# A helical minibinder against a bacterial O-acetyl-ADP-ribose deacetylase

The surface this minibinder covers on the bacterial O-acetyl-ADP-ribose deacetylase is made mostly of loops, with a little helix and strand alongside. The binder has 64 residues and presents two helices.

Target sequence: MSLDGDYMELKKNTSIIELKKGDITKQNDIDAIVNAANAELKTGGGVAGAIHRGAGPKLEAACRPLAPIKPGDAVITAAFELPNQYVIHCLGPVYGRDKPEAELLENCYSNALGVAEDNKIESIAFPSISTGAFSYPVEEAAKVALTAVTKKMASLTSVKRIWFILHSDKDLEIYQRQLQKISDGQE

Starting binder: MDIEEFVLEKFNEFRKEFRKRKRELLEKYKGGEAKRIEKEADKFFEAHHELFKALKRIIDEIEQ

This is the structural model for those sequences.
């Protein structure tokens, strides 16, 4: 248990990163949630399964003309029955297969934020992309994700709130450590 | 205007205004009172979200 200084957020310019444990489909306060998608933009396990179940069957129909996407890509749809306005679908790399892994993962976050800006989105929630079935080591993935997002924050004008919704206490702790390292280095 | 588009537009307007008012309330309160207010606000939102989903499903059935 952290008694104090257990920091779950980072502010930069006009935006804020916040780390939370939870279910990405239950983030009522967020304009757009990010799907950890597959290339065909179909339902699946994990985050993709939860998002497709929450959005209902019209989501897959909306995705059909957009598929397939490539590692690093981000595309946007309506969120349908989800409480959010949009879903941004990102395909992360499969670790050990889709190279260069760090660049492709960085592109997911950078491109998702670009799409969010293009649609005047004010708040976005990310899962931990590629760290489930795609086997990206969580500590490395967290470093890439938080570095990419904090770098992009310098140019954001619409997006004010950026949440990371993490599945476990272990992943939350890993993201916290990486966020603290970034915060310490920024002055 | 398509009735489905109308219903979607009204839910998006509600969602945006509700978030604004929720933030304003939470800025005024701290600690346990803020948590209680947030919990009740979330319950209110969920009820309206369920109504929206029910309306969409009815509209989808009619248009088939």
């Amino acid at each position: 248990m952290s008694l104090d200084g257990d920091y779950m957020e980072l502010k930069k310019n006009t935006s804020i990163i916040e780390l939370k444990k939870g279910d990405i489909t239950k983030q009522n306060d967020i304009d757009a949630i990010v799907n950890a998608a597959n290339a065909e933009l179909k339902t699946g396990g994990g985050v993709a399964g939860a998002i497709h179940r929450g959005a209902g069957p019209k989501l897959e129909a909306a995705c059909r003309p957009l598929a397939p996407i490539k590692p690093g890509d981000a595309v946007i749809t309506a969120a349908f029955e989800l409480p959010n306005q949009y879903v941004i679908h990102c395909l992360g790399p499969v670790y050990g297969r889709d190279k260069p892994e760090a660049e492709l993962l960085e592109n997911c976050y950078s491109n998702a934020l670009g799409v969010a800006e293009d649609n005047k989105i004010e708040s976005i929630a990310f899962p931990s992309i590629s760290t489930g079935a795609f086997s990206y080591p969580v500590e490395e993935a967290a470093k890439v994700a938080l570095t990419a997002v904090t770098k992009k924050m310098a140019s954001l004008t619409s997006v004010k709130r950026i949440w990371f919704i993490l599945h476990s206490d272990k992943d939350l702790e890993i993201y916290q450590r990486q966020l603290q390292k970034i915060s310490d280095g920024q002055e | 205007m398509d009735i489905e588009e109308f219903v979607l537009e009204k839910f998006n307007e509600f969602r945006k205004e509700f978030r604004k008012r929720k933030r304003e309330l939470l800025e005024k309160y701290k600690g346990g009172e803020a948590k209680r207010i947030e919990k009740e606000a979330d319950k209110f939102f969920e009820a309206h979200h369920e109504l929206f989903k029910a309306l969409k499903r009815i509209i989808d059935e009619i248009e088939q």

All structures and mutational effects here are computed, and none is measured. Each round mutates the baseline, meaning the best binder so far.

## The start of helix 1

Round 1 changes N to H at position 12. The starting binder has no reliable placement on the target, so the asparagine has no assignable partners. With histidine, predicted affinity holds about steady. The placement remains uncertain, and N12 stays.

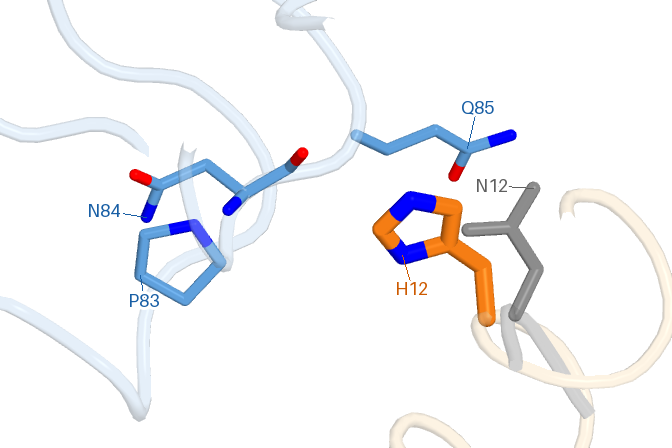
N to H at position 12 with target P83, N84 and Q85, showing the old side chain in gray, the new in orange and the target in blue. Only one of the repeated predictions is pictured each time, with dashes for its possible hydrogen bonds; only those that persist from model to model count as bonds in the text.

Round 2 changes E to D at position 4, again with no defined contacts to start from. Predicted binding moves upward. The binder now settles on the target, and D4 forms a salt bridge with target K58. The shorter side chain may position the same charge better, though that hardly explains the whole placement. D4 joins the baseline.

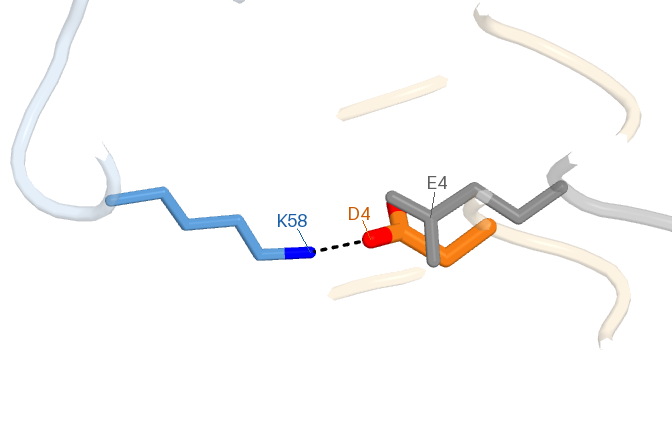
E to D at position 4, with target K58.

## Both helices against the loops

Round 3 combines R to F at position 19 with H to Y at position 49. R19, on helix 1, lies against target D29, hydrogen-bonds to its backbone and pairs with target D31. H49, on helix 2, hydrogen-bonds to the target's E81 backbone and touches P83. The swap leaves a much stronger predicted binder.

F19 rests on target N28 and D29, while Y49 keeps the hydrogen bond and covers target L82 as well as P83. Binder R15 leaves target N84 and Q85 for the backbone of N28 and I30, and binder R23 pairs with target D29. Broader aromatic packing and better-placed arginines may both help, but neither mutation can take sole credit. Both are carried forward.

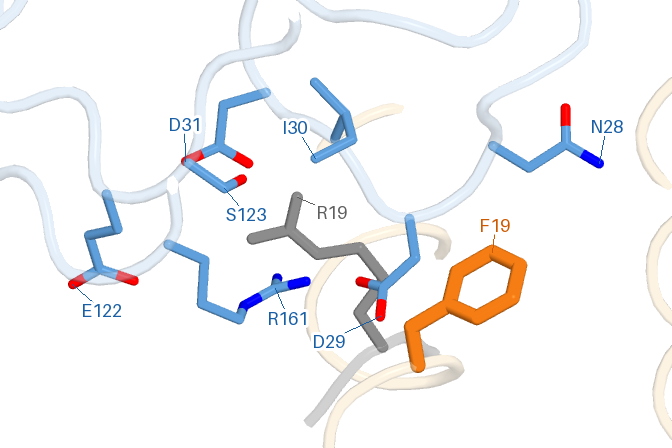
R to F at position 19, with target residues including N28, D29, I30 and D31.

## The middle of helix 1

Round 4 changes R to K at position 15. The arginine hydrogen-bonds to the target backbone at N28, I30 and P83 and forms a salt bridge with D31. The lysine variant is predicted to be a worse binder. It sits differently, with K15 bonding to the target backbone at F80, L82 and N84, and binder D4 losing target K58. Charge alone seems insufficient: arginine's broad guanidinium can span two loops in a way that lysine's amine does not.

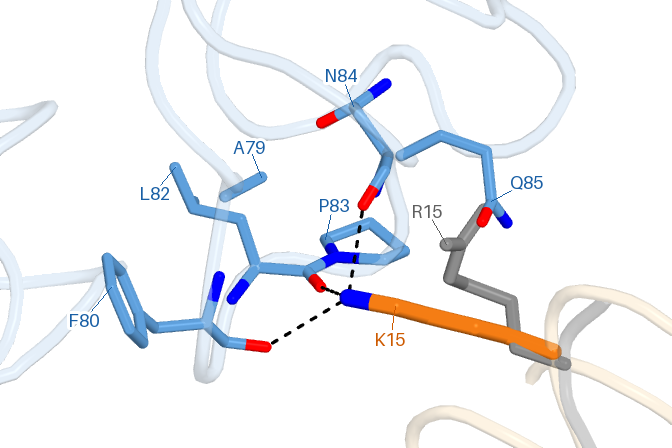
R to K at position 15 with target F80, L82, P83 and N84, the old binder laid onto the new pose.

Round 5 tries R to T at position 15, at the center of that same network. Once threonine is introduced, modelled binding becomes far weaker. No reliable placement remains, presumably because a short, neutral side chain can neither bridge the loops nor pair with target D31. R15 stays.

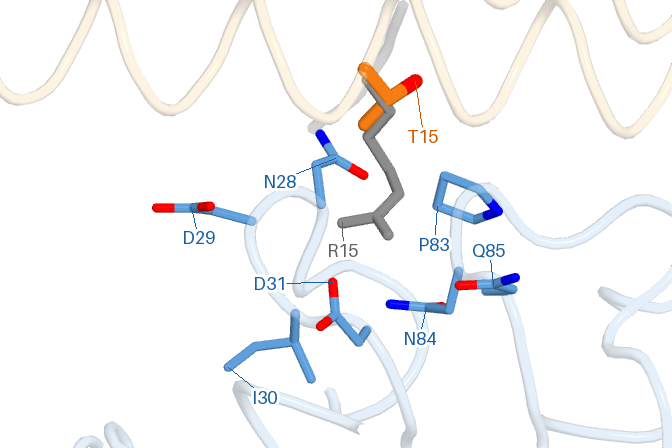
R to T at position 15 with target N28, I30, D31 and P83, the variant laid onto the earlier pose.

Round 6 changes F to L at position 11, where the ring lies against target P83. With leucine, expected affinity falls. L11 makes no lasting contact, and binder F52 and D60 lose their packing on target E81 and K58, respectively. Proline stacks well against aromatic faces, which leucine probably cannot imitate here. F11 is retained.

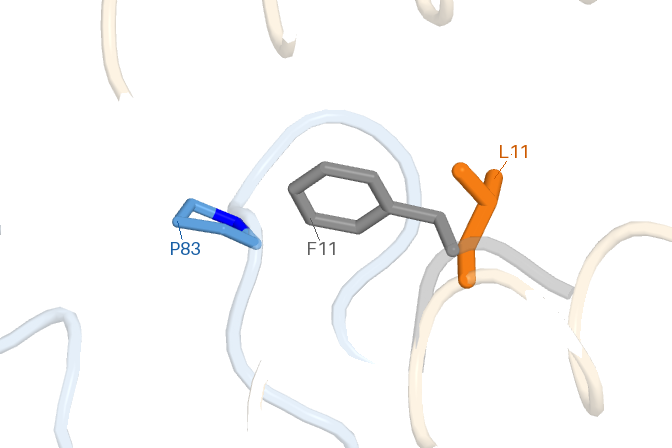
F to L at position 11, with target P83.

## Packing around the target's two loops

Round 7 pairs L to E at position 8 with F to L at position 52. L8 touches target F80, and F52 lies along target E81. Predicted binding goes sharply downward. Neither new side chain holds on to the target, and binder D4 loses its salt bridge. A carboxylate is a poor partner for phenylalanine, and leucine may be too short for the other site, but their effects cannot be separated. Both mutations are dropped.

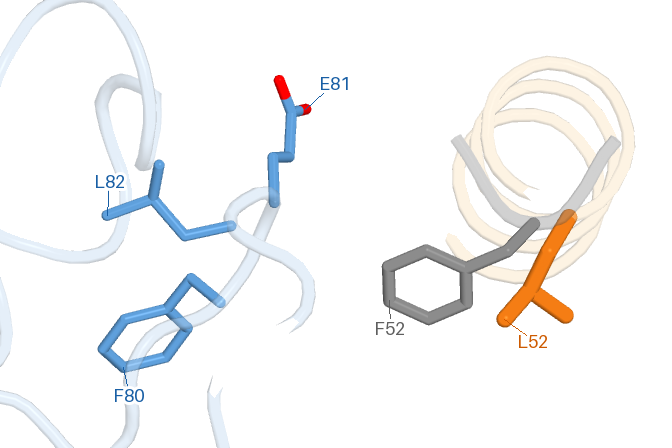
F to L at position 52, with target F80, E81 and L82.

Round 8 changes F to Y at position 19, which rests on target N28 and D29. The swap gives an about equally good binder in the prediction. Y19 covers the same residues, suggesting that the ring does the work and the hydroxyl adds little. The baseline keeps F19.

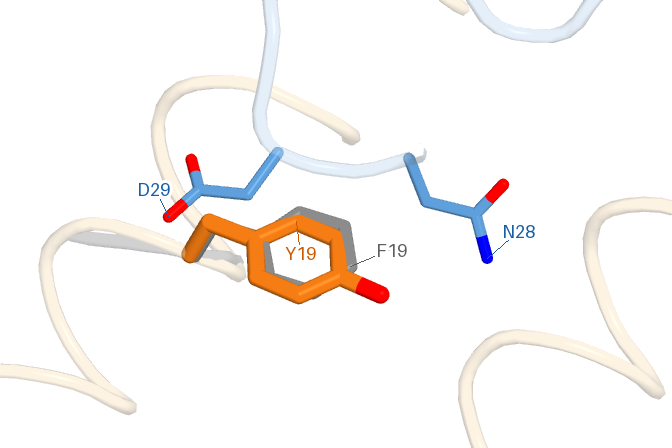
F to Y at position 19, with target N28 and D29.

Round 9 combines E to F at position 46 with Y to F at position 49. E46 has no consistent partner, while Y49 bonds to the target's E81 backbone and covers L82 and P83. This variant is computed to bind less well. F46 finds no partner either, and F49 keeps the packing but loses the hydrogen bond. The missing hydroxyl is a plausible cause, although position 46 may contribute. Neither is kept.

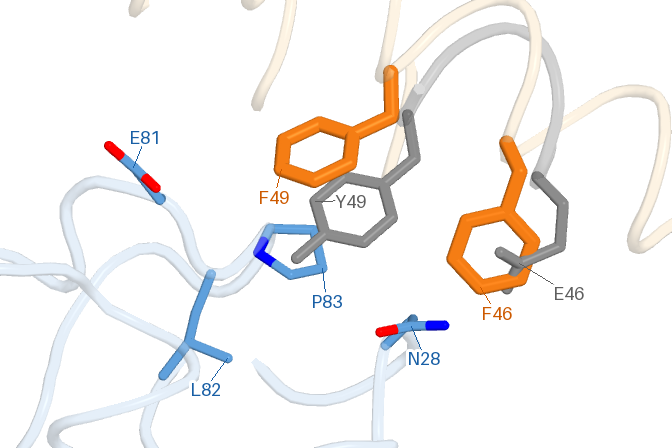
Y to F at position 49 and E to F at position 46, with target N28, E81, L82 and P83.

Round 10 makes R to Q at position 15 and F to Y at position 45. R15 links the two target loops, and F45, on helix 2, touches both at N28 and P83. The predicted result is a far weaker binder. Its placement becomes uncertain. Neutral glutamine cannot replace the salt bridge to target D31, which could be enough, leaving the tyrosine's share unknown. The baseline stands.

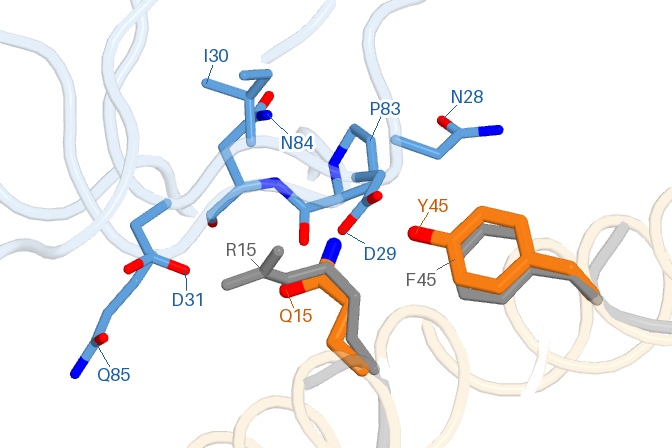
R to Q at position 15 and F to Y at position 45 with target N28, D31 and P83, the variant laid onto the earlier pose.

Round 11 makes R to H at position 23 and Y to W at position 49. R23 pairs with target D29, though close to the target's like-charged R161, and Y49 holds the E81 to P83 stretch. With both mutations, predicted affinity drops. H23 loses touch with the target. W49 keeps the backbone bond and adds packing on target E81, but binder F11 and F52 lose their contacts. Either the lost salt bridge or crowding by the indole could be responsible, and neither mutation is retained.

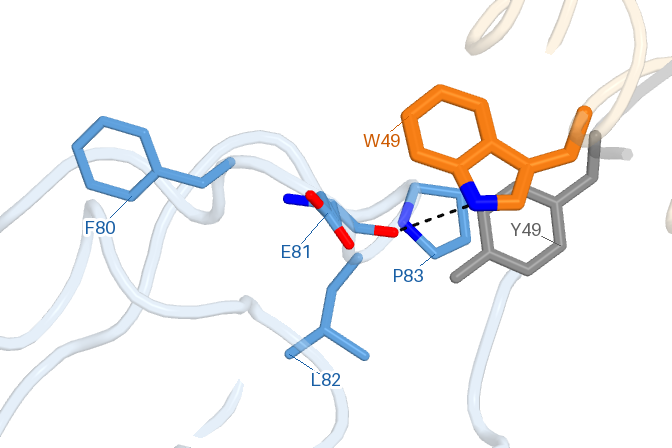
Y to W at position 49, with target F80, E81, L82 and P83.

## Helix 2 and its neighbors

Round 12 combines R to F at position 15, the loop-bridging residue, with D to E at position 60. D60 touches and pairs with target K58, near the target's negative E81. Computed binding heads steeply downward. No dependable placement survives. Phenylalanine offers neither charge nor side-chain hydrogen bonds, so position 15 is the likelier cause, and E60 cannot be judged separately. Both are discarded.

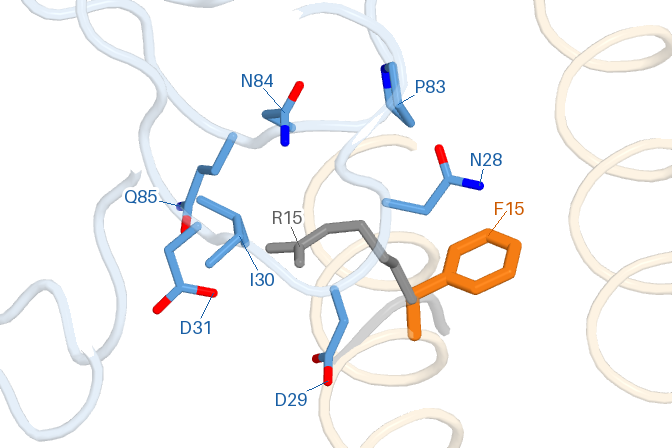
R to F at position 15 with target N28, I30, D31 and P83, the variant laid onto the earlier pose.

Round 13 changes K to L at position 56, where the lysine sits near target K58, positive against positive. Leucine leaves the binder with stronger predicted affinity. L56 lies against target E81, so the mutation probably both relieves repulsion and adds nonpolar packing. L56 enters the baseline.

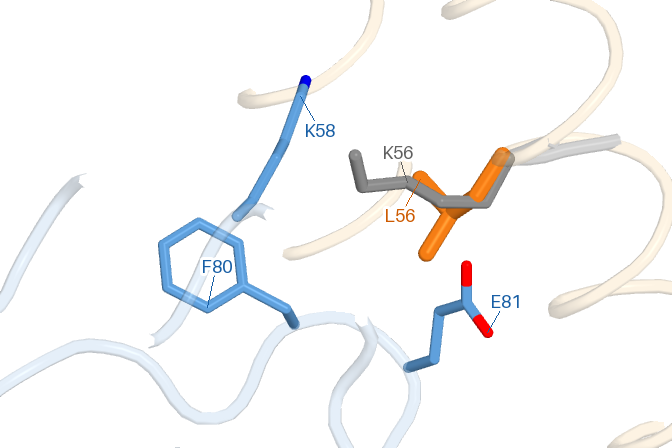
K to L at position 56, with target K58, F80 and E81.

Round 14 changes F to I at position 45, whose ring spans target N28 and P83. The prediction is a much worse binder. I45 only grazes N28 and loses P83, while binder K16 trades its salt bridge with target E122 for a hydrogen bond to Q85. Isoleucine apparently lacks the reach and shape to cover both loops. F45 stays.

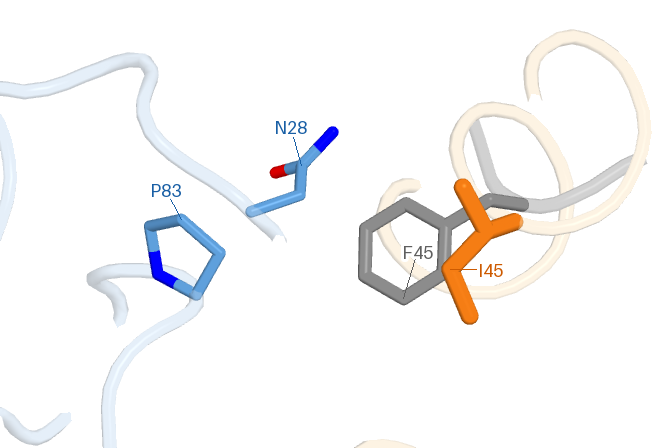
F to I at position 45, with target N28 and P83.

Round 15 combines F to L at position 11 with F to Y at position 45. Both rings touch target P83, and F45 also meets N28. With this pair, modelled binding becomes far weaker. L11 again has no steady partner, and Y45 keeps only N28, so both let go of the proline. L11 was unfavorable alone on an earlier baseline; the larger drop here hints that the hydroxyl also fits badly, though Y45 is never tested alone. Neither is adopted.

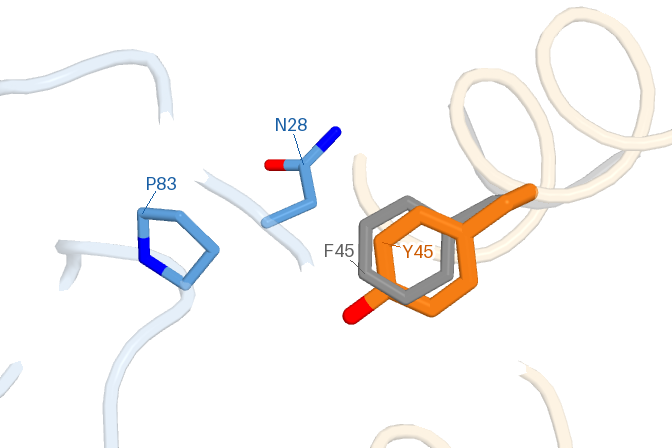
F to Y at position 45, with target N28 and P83.

## What the surface asks of a binder

The best design is that of round 13, carrying D4, F19, Y49 and L56. It has a confidently modelled interface and is predicted to bind far better than the start.

Final binder: MDIDEFVLEKFNEFRKEFFKRKRELLEKYKGGEAKRIEKEADKFFEAHYELFKALLRIIDEIEQ

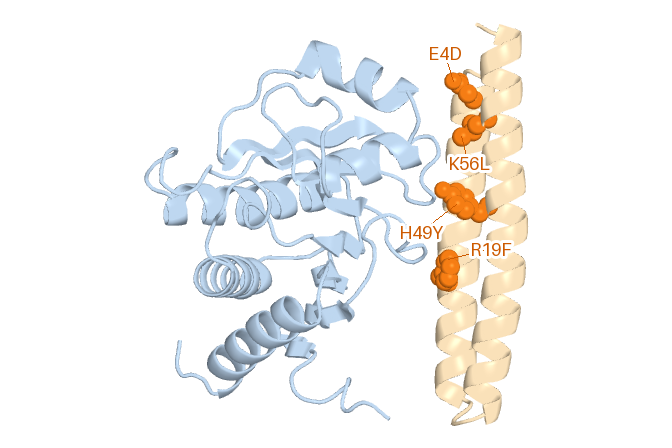
The final complex, with the target in pale blue, the binder in pale orange and side chains that differ from the start as orange spheres.

The predictions favor arginine at binder position 15, bridging the target's loops and pairing with D31. Around target P83 they favor phenylalanines at 11 and 45, plus a tyrosine at 49 that also bonds to the E81 backbone. Position 19 accepts phenylalanine or tyrosine over target N28 and D29. Near target K58, they favor aspartate at 4 and leucine at 56. Binder L8, R23, F52 and D60 also contact the target and seem worth keeping, though each is only changed alongside another mutation.

The things to avoid, on these predictions, are replacing R15, even with lysine, trading the rings around target P83 for aliphatic side chains, and setting a positive charge beside target K58.